A nanobody on an NTF2-family protein: one interface, changed residue by residue

The target was a nuclear transport factor 2 family protein from Sphingomonadales; the sequence shown may be only one domain of it. The binder was a nanobody, a single antibody domain that reads its target mainly through three loops, CDR1 to CDR3. Both chains are numbered sequentially from their first residue.

Target sequence: MTNLTEFAQQWIDDWNSHVLERVLDHYSEDAEFRSPFAEKRTGNGIVKGKAALRNSWGPAFALRPNLKFTLKNCFVGHRTLAIHYSDELGREVIETLVFDENGKATFGSGCYA

Starting binder sequence: DVQLVESGGGLVQPGGSLRLSCAASGRSISDDAMGWFRQAPGKEREFVVAISSGGKSYDAVSLEGRFTISRDNAKNTVYLQINSLRPEDTAVYYCASNRPDPDFGGSVDGYFEYWGQGTLVTVSS

Structure prediction before any mutation:
Amino acid sequence: MTNLTEFAQQWIDDWNSHVLERVLDHYSEDAEFRSPFAEKRTGNGIVKGKAALRNSWGPAFALRPNLKFTLKNCFVGHRTLAIHYSDELGREVIETLVFDENGKATFGSGCYA
Amino acid sequence: DVQLVESGGGLVQPGGSLRLSCAASGRSISDDAMGWFRQAPGKEREFVVAISSGGKSYDAVSLEGRFTISRDNAKNTVYLQINSLRPEDTAVYYCASNRPDPDFGGSVDGYFEYWGQGTLVTVSS
Repeated sequence: MTNLTEFAQQWIDDWNSHVLERVLDHYSEDAEFRSPFAEKRTGNGIVKGKAALRNSWGPAFALRPNLKFTLKNCFVGHRTLAIHYSDELGREVIETLVFDENGKATFGSGCYA
Repeated sequence: DVQLVESGGGLVQPGGSLRLSCAASGRSISDDAMGWFRQAPGKEREFVVAISSGGKSYDAVSLEGRFTISRDNAKNTVYLQINSLRPEDTAVYYCASNRPDPDFGGSVDGYFEYWGQGTLVTVSS
């Protein structure tokens, strides 16, 4: 089993670095990300491909310059990780990631309380 | 409500430099995050560079630091300095703005609500 518990902390640290490519390095080129906030803003809650993720997540650091995630817990399944964290606004989030055989995330979904 | 108008595009030689301007009207942008995006023919719009209201900039690493955003809040204007221009930089360049919205910032969606009409930059080959 891939050491997904260590991955969870690394994923949090990379987001907290505000260095987009550190985050994107965890994702495959064809990764899919699902977000209810993207759906609310654009009518499309599915972001497909690393180029589209870069376009979505890159400007987010300018919008949230105090972005900080705090790891609360994680749960591990078959090539699947659920990361429970809180953000700098006090919101509780579950991020579910699914991985390919090379350890790259091919799917991500942010779920909120 | 804010209206954004880009200017300064045109035809340039490879290796040259160009400065684009984005004039905002309707309200002050001093509390906004501002960004530049571009869209080449047949391609999806891509992120170039953004600047927070506090003045910290975030660029696309693949652009190798050739693109610099700055803001002049007294003039309600942002700028994009493009250096070492290459033919692949040919695109329509768009200015964008958004006020930070904590209710929409639950995930890390970098959604910009207001957009200009764009200004065309053509780099000759």

Every structure here was modelled, and every statement about binding is a computed prediction, not a measurement.

In the starting model, the nanobody sat on a largely helical face of the target. Its CDR1 and CDR2 residues Ala33, Ser52 and Tyr58 lay against the target's Phe61, Ala62, Leu63 and Pro65. Framework residues Arg45 and Phe47 held the target's Asn55 through their backbones. The long CDR3 covered the rest: Val108 sat among the target's Trp15, Trp57 and Phe69, Asp109 hydrogen-bonded to Ser35, and Phe104 and Tyr111 lay against Arg41. Each variant below was built on the reference, meaning the best design so far, and replaced it only if predicted to bind better.

Variant 1. Gly105→Glu changed a CDR3 residue that had no side chain and met the target only through a backbone hydrogen bond to Arg91. Affinity for the target was predicted to have improved, so Glu105 was carried forward into the reference. The backbone bond to Arg91 remained, and the new side chain lay against the target's Leu89. A likely reason is charge: an acidic group had been placed near a basic arginine, although no salt bridge appeared in this model.

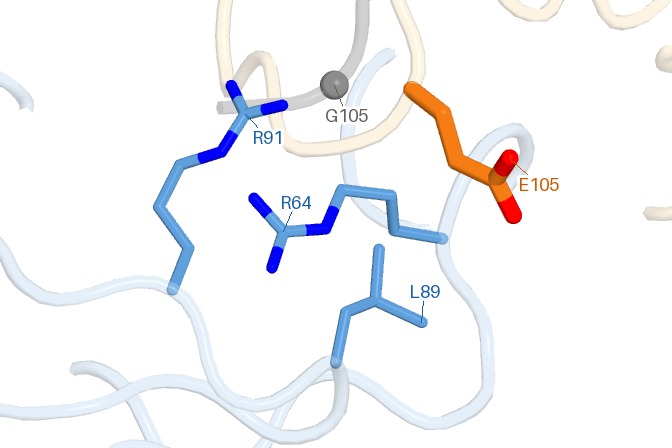
Close-up of Gly105→Glu, with the old side chain in gray, the new one in orange and the target's Arg64, Leu89 and Arg91 in blue. Only one of the repeated predictions is pictured each time, with dashes for its possible hydrogen bonds; only those that persist from model to model count as bonds in the text.

Variant 2. Tyr58→Met altered CDR2, where the tyrosine ring rested on the target's Phe61 and Ala62. Once the change was introduced, the predicted interaction between binder and target weakened, and the reference stayed as it was. Met58 still met Phe61 and now reached His18, while the binder's Lys56 gained a hydrogen bond to His18. Contact between the binder's Ala33 and the target's Ala62 was lost. Methionine is nonpolar but has no aromatic ring to set against Phe61, which may explain the loss.

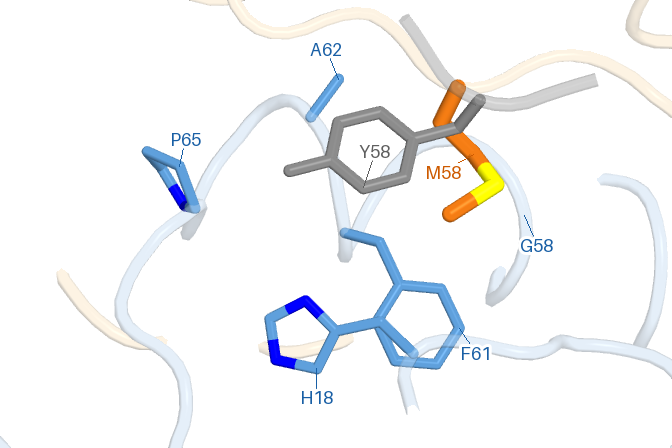
Close-up of Tyr58→Met, with the target's His18, Gly58, Phe61, Ala62 and Pro65.

Variant 3. Tyr58→Asn + Asp103→Tyr joined a second change at the CDR2 position to one in CDR3, where Asp103 only grazed the target's Phe37 and Lys40. Probably, the pair left the binder holding the target less tightly, and the reference was kept. Asn58 hydrogen-bonded to the backbone of the target's Gly58 and still touched Phe61, but not Ala62; Tyr103 lay against Lys40. Asparagine is small and polar, a plausible handicap beside Phe61, though the two changes could not be separated.

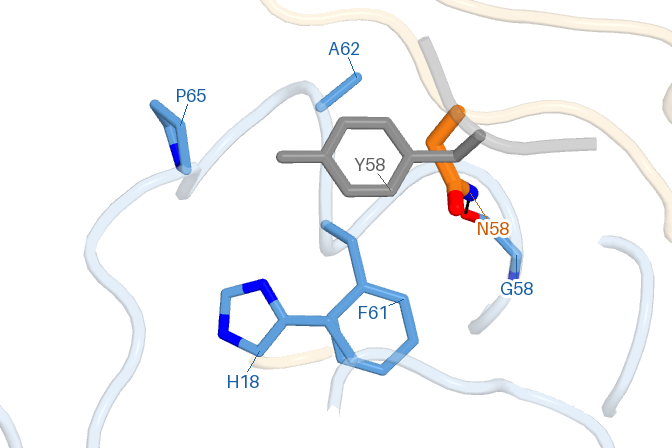
Close-up of Tyr58→Asn, with the target's His18, Gly58, Phe61, Ala62 and Pro65.

Variant 4. Gly110→His put a ring on a CDR3 glycine whose backbone hydrogen-bonded with the target's Ser56. Modelled in complex with the target, this variant was seemingly a much weaker binder, and it was dropped. His110 lay against the target's Leu63, but the bonding with Ser56 was gone, as were the contacts of the binder's Phe104 with Lys40 and Arg41. The likely reason is size: the bulky side chain probably kept the backbone from its close approach to Ser56.

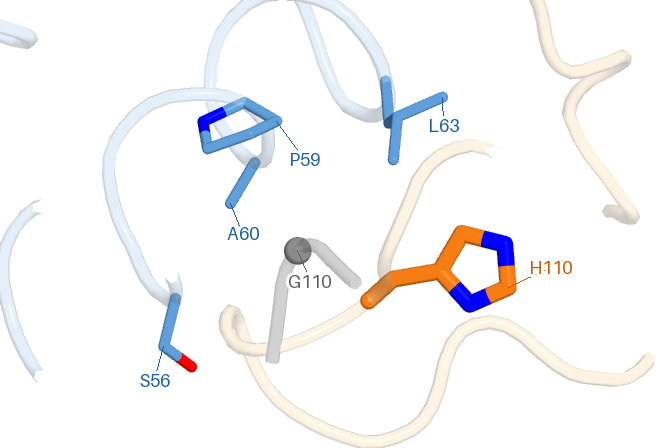
Close-up of Gly110→His, with the target's Ser56, Pro59, Ala60 and Leu63.

Variant 5. Ile51→Leu + Tyr111→Phe paired a CDR2 residue that just brushed the target's Ala62 with a CDR3 tyrosine lying against Arg41 and Thr42. Affinity for the target was predicted to have worsened, so neither change was kept. Phe111 held on to Arg41 but not Thr42, and Leu51 still only brushed Ala62. Asp109 gained a hydrogen bond to the target's Ser56, while the binder's Ala33, Phe104 and Glu105 each lost a contact. Nothing here showed which change was responsible.

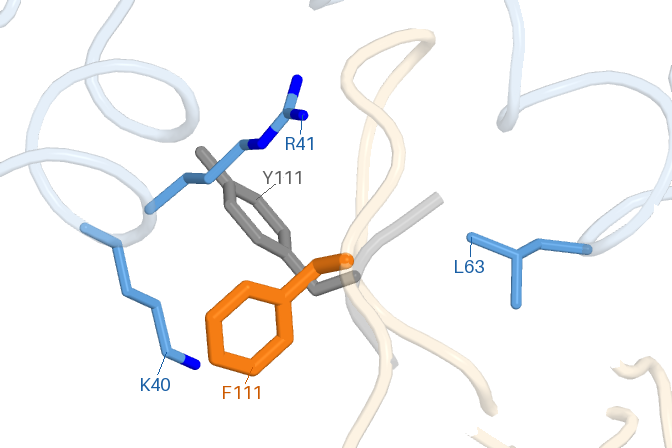
Close-up of Tyr111→Phe, the old binder laid onto the new pose, with the target's Lys40, Arg41 and Leu63.

Variant 6. Tyr58→Leu returned to the CDR2 tyrosine that covered the target's Phe61 and Ala62. Once it was introduced, the interaction between binder and target was predicted to weaken greatly, and the reference was unchanged. The model did not settle on a trustworthy placement, so no new contacts can be described. Leucine is greasy, like methionine, but also lacks an aromatic ring, which is consistent with the earlier results here.

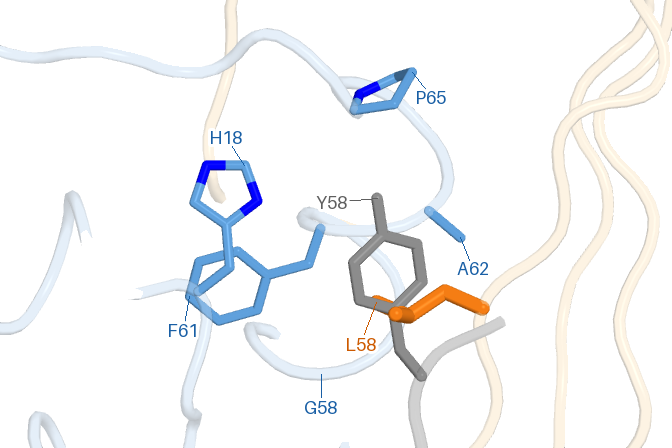
Close-up of Tyr58→Leu, with the target's His18, Gly58, Phe61, Ala62 and Pro65.

Variant 7. Tyr111→Phe was now tried alone, removing only the hydroxyl from the ring beside the target's Arg41 and Thr42. Probably, the change left the binder holding the target about as tightly as before; with no gain, it was not adopted. Phe111 kept both contacts and added Ala38. The ring itself seems to have supplied most of what this position offered. Since Phe111 alone cost little, the drop seen with Leu51 points to Leu51 or to the combination.

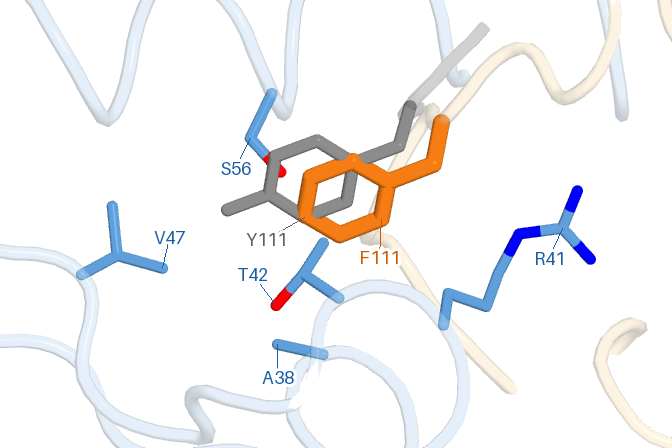
Close-up of Tyr111→Phe, with the target's Ala38, Arg41, Thr42, Val47 and Ser56.

Variant 8. Asn98→Ala + Asp109→Asn changed two CDR3 residues. Asn98 made only slight contact with the target's Arg41 and Leu63, whereas Asp109 hydrogen-bonded to Ser35 and lay against Phe37 and Ala38. Modelled in complex with the target, the double variant was seemingly a weaker binder, and it was set aside. Ala98 merely skimmed Leu63, and Asn109 had no lasting contact with the target. Losing the negative charge at 109 may have mattered, but the pairing leaves that unproven.

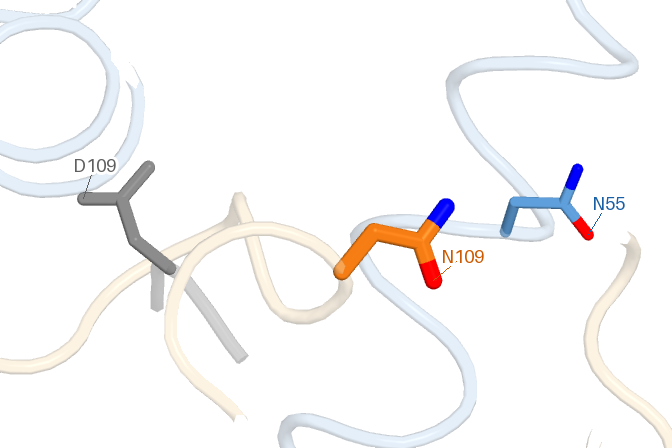
Close-up of Asp109→Asn, the old binder laid onto the new pose, with the target's Asn55.

Variant 9. Phe104→Tyr added a hydroxyl to a CDR3 ring that lay against the target's Phe37, Lys40 and Arg41. Affinity for the target was predicted to be maintained, roughly, and the reference kept its phenylalanine. Tyr104 touched only Lys40, and the backbone hydrogen bond from Glu105 to the target's Arg91 disappeared. The contacts alone would have suggested a loss, so they do not explain the near-even result.

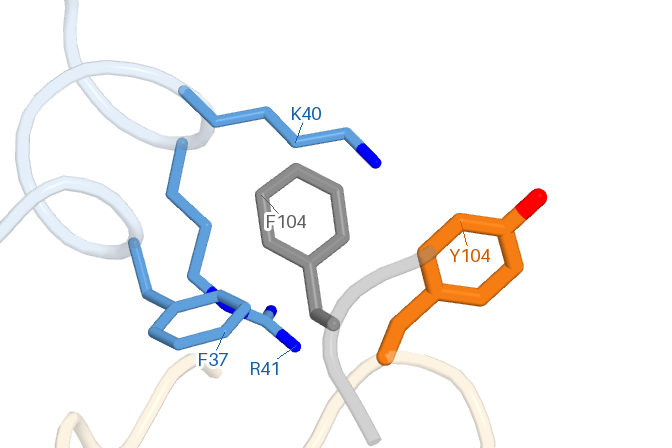
Close-up of Phe104→Tyr, with the target's Phe37, Lys40 and Arg41.

Variant 10. Ser52→Leu enlarged a small CDR2 residue tucked against the target's Ala62 and Pro65. Once it was introduced, the predicted interaction between binder and target weakened severely, and the serine stayed. No reliable placement of the variant emerged, so its contacts are unknown. Leucine is much bulkier than serine, and a close-fitting spot may have had no room for it.

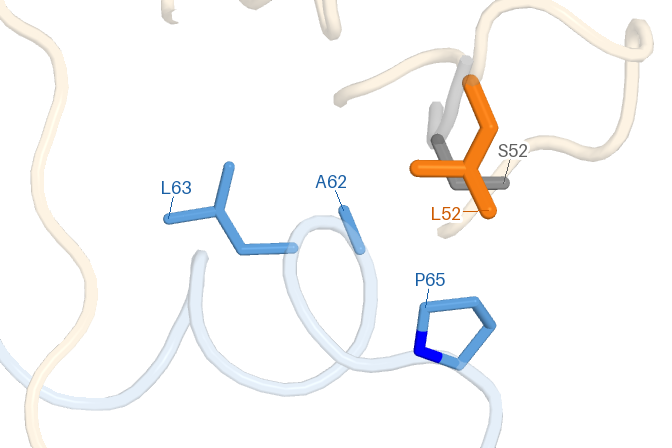
Close-up of Ser52→Leu, with the target's Ala62, Leu63 and Pro65.

Variant 11. Phe104→Asp swapped the CDR3 ring, still lying against the target's Phe37, Lys40 and Arg41, for a short acidic side chain. Probably, the change left the binder holding the target about as tightly, and it was not carried forward. Asp104 formed a salt bridge with Arg41, and Glu105 moved from Leu89 to Phe37. Attraction between opposite charges may have made up for the lost ring contacts.

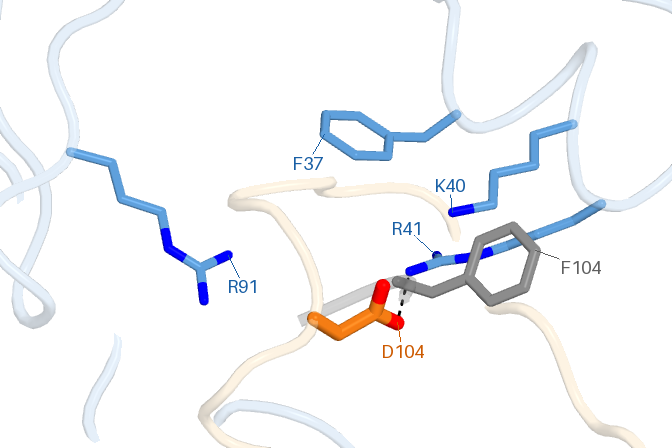
Close-up of Phe104→Asp, with the target's Phe37, Lys40, Arg41 and Arg91.

Variant 12. Asn98→Phe replaced the small polar CDR3 residue that had only skimmed the target's Arg41 and Leu63. Modelled in complex with the target, this variant was seemingly a stronger binder, and Phe98 joined Glu105 in the reference. The new ring lay against the target's Pro59 and Leu63. Nearby, the binder's Pro100 also reached Leu63, and Asp101 formed a salt bridge with Lys40. A large nonpolar ring suits a nonpolar patch better than asparagine does, which probably outweighed a few contacts lost elsewhere.

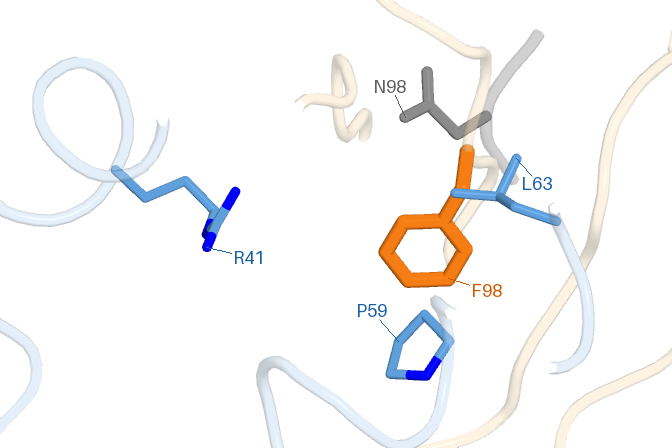
Close-up of Asn98→Phe, with the target's Arg41, Pro59 and Leu63.

Variant 13. Ile51→Leu + Tyr58→Ser combined two CDR2 changes: Ile51 grazed the target's Ala62, and Tyr58 covered Phe61 and Ala62. Affinity for the target was predicted to have worsened sharply, and the reference stood. Ser58 kept Ala62 but lost Phe61, Leu51 had no lasting contact, and the binder's Phe37 lost the target's Asn55 and Pro59. Serine is too small to replace a tyrosine ring, a likely part of the cost, though Leu51 may have added to it.

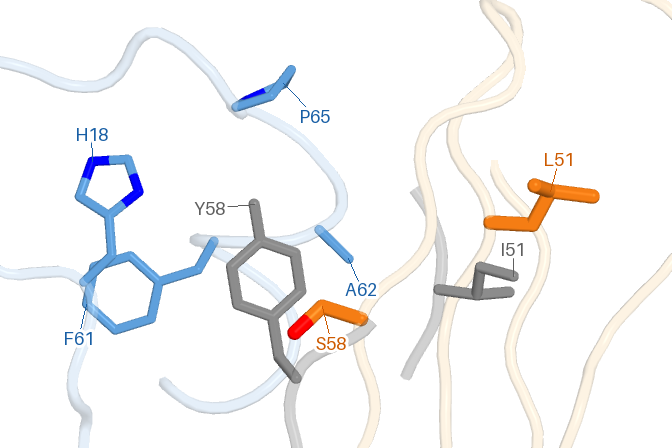
Close-up of Ile51→Leu + Tyr58→Ser, with the target's His18, Phe61, Ala62 and Pro65.

Variant 14. Phe104→Tyr was repeated, this time with Phe98 in place. In this reference, Phe104 lay against the target's Phe37 alone. Once the change was introduced, the predicted interaction between binder and target weakened greatly, and phenylalanine was retained. Tyr104 shifted to the target's Leu63 and Arg64, Ser107 lost its side-chain contacts with Tyr112, and Asp109 lost a backbone hydrogen bond to Arg41. The same hydroxyl had cost little before, so position 104 seems to depend on its surroundings; the contacts do not show why the drop was so large.

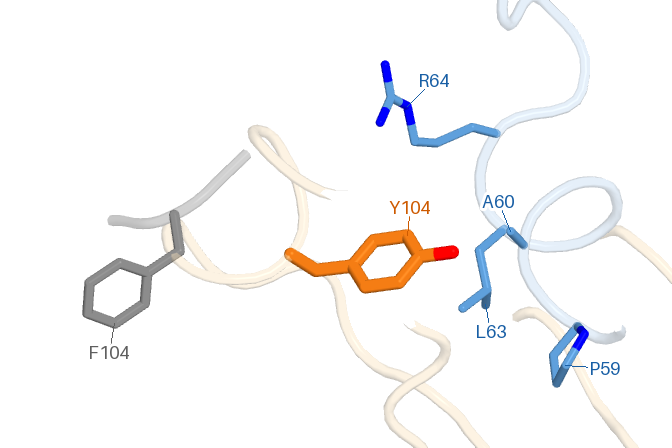
Close-up of Phe104→Tyr, the old binder laid onto the new pose, with the target's Pro59, Ala60, Leu63 and Arg64.

Variant 15. Pro100→Leu + Ser107→Gly changed two more CDR3 residues. Pro100 touched the target's Leu63; Ser107 touched Phe37 and Tyr112, hydrogen-bonded to Tyr112, and bonded to Arg64 through its backbone. Probably, the pair left the binder holding the target more tightly, and both changes entered the reference. Leu100 covered Leu63 and Arg64, while Gly107 made only passing contact with Arg64 and Tyr112. The salt bridge that Glu105 had come to form with Arg91 was lost. Leucine's nonpolar bulk beside Leu63 may have helped, but the pair cannot be divided, and the lost contacts at 107 leave the gain partly unexplained.

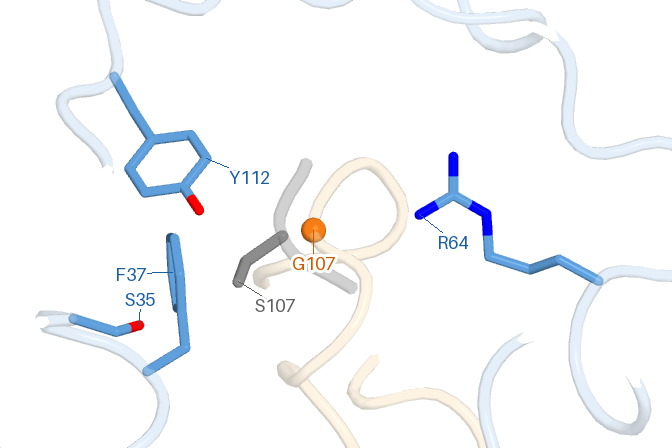
Close-up of Ser107→Gly, with the target's Ser35, Phe37, Arg64 and Tyr112.

Variant 16. Phe104→Ile + Gly107→Glu removed the CDR3 ring resting on the target's Phe37 and put an acidic side chain where glycine had only brushed Arg64 and Tyr112. Modelled in complex with the target, this variant was seemingly a weaker binder, and the reference was kept. Glu107 formed a salt bridge with Arg91 and touched Phe37, but Ile104 had no lasting contact. Loss of the aromatic ring may have outweighed the new charge pairing, though the changes were not tested apart.

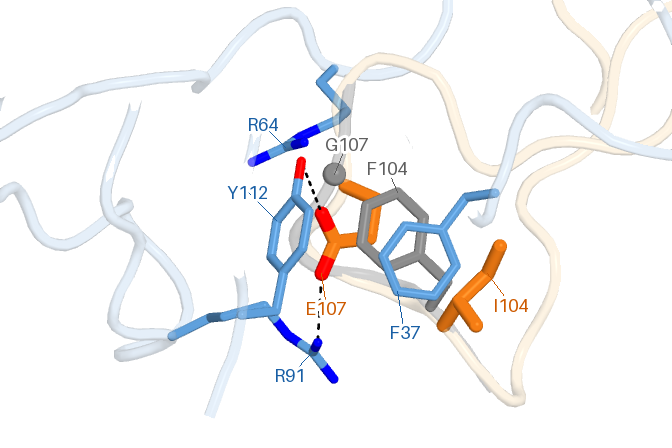
Close-up of Phe104→Ile + Gly107→Glu, with the target's Phe37, Arg64, Arg91 and Tyr112.

The best design overall was therefore the reference from variant 15, which carried Asn98→Phe, Pro100→Leu, Gly105→Glu and Ser107→Gly. It was predicted to bind far better than the starting nanobody.

Final binder sequence: DVQLVESGGGLVQPGGSLRLSCAASGRSISDDAMGWFRQAPGKEREFVVAISSGGKSYDAVSLEGRFTISRDNAKNTVYLQINSLRPEDTAVYYCASFRLDPDFEGGVDGYFEYWGQGTLVTVSS

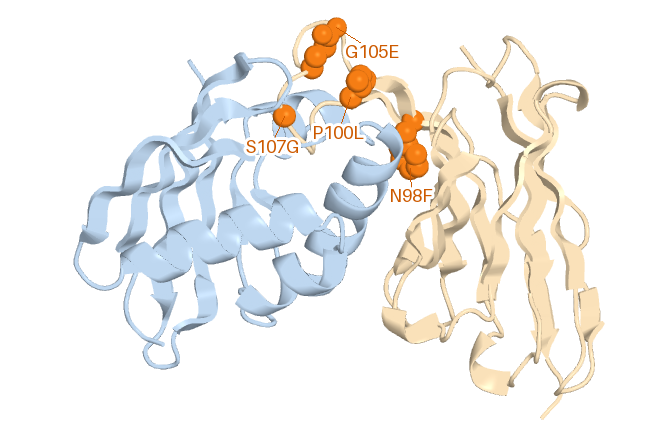
The whole final complex, with the target in pale blue, the binder in pale orange and the side chains that differ from the start as orange spheres.

What this target wants from a binder, as far as the predictions go, is nonpolar cover over its helical face, with acidic groups around the rim. The clearest position was 58 in CDR2. The predictions favor tyrosine there, against the target's Phe61 and Ala62; methionine and leucine each fared worse alone, and asparagine and serine did so in pairs. At 52, they favor a small serine over leucine.

In CDR3, they favor a large aromatic residue at 98, over Pro59 and Leu63. Leucine at 100 beside the same Leu63 and glycine at 107 are favored only as a pair. Glycine at 110 is worth keeping, since histidine there came with the loss of the backbone bonding to Ser56. At 111, an aromatic ring is enough, with or without its hydroxyl. Position 104 calls for care: tyrosine and aspartate were tolerated early, but once Phe98 was present, phenylalanine was strongly preferred to tyrosine.

Charge is a second theme. Glutamate at 105 helped on its own, although its salt bridge with Arg91 was absent from the final model. There, Asp101 and Asp103 paired with the target's Lys40, and Glu113 with Arg41. Aspartate at 109, hydrogen-bonded to Ser35, looks worth keeping, though asparagine was tried there only alongside another change. An added acid is no guarantee, as Glu107 showed in its pair. Leucine at 51 is best avoided for now, having appeared only in pairs that did worse.

Val108, among the target's Trp15, Trp57, Ala60 and Phe69, and Arg45 and Phe47, bonded through their backbones to Asn55, were never varied. Their contacts suggest leaving them alone, but no variant tested that.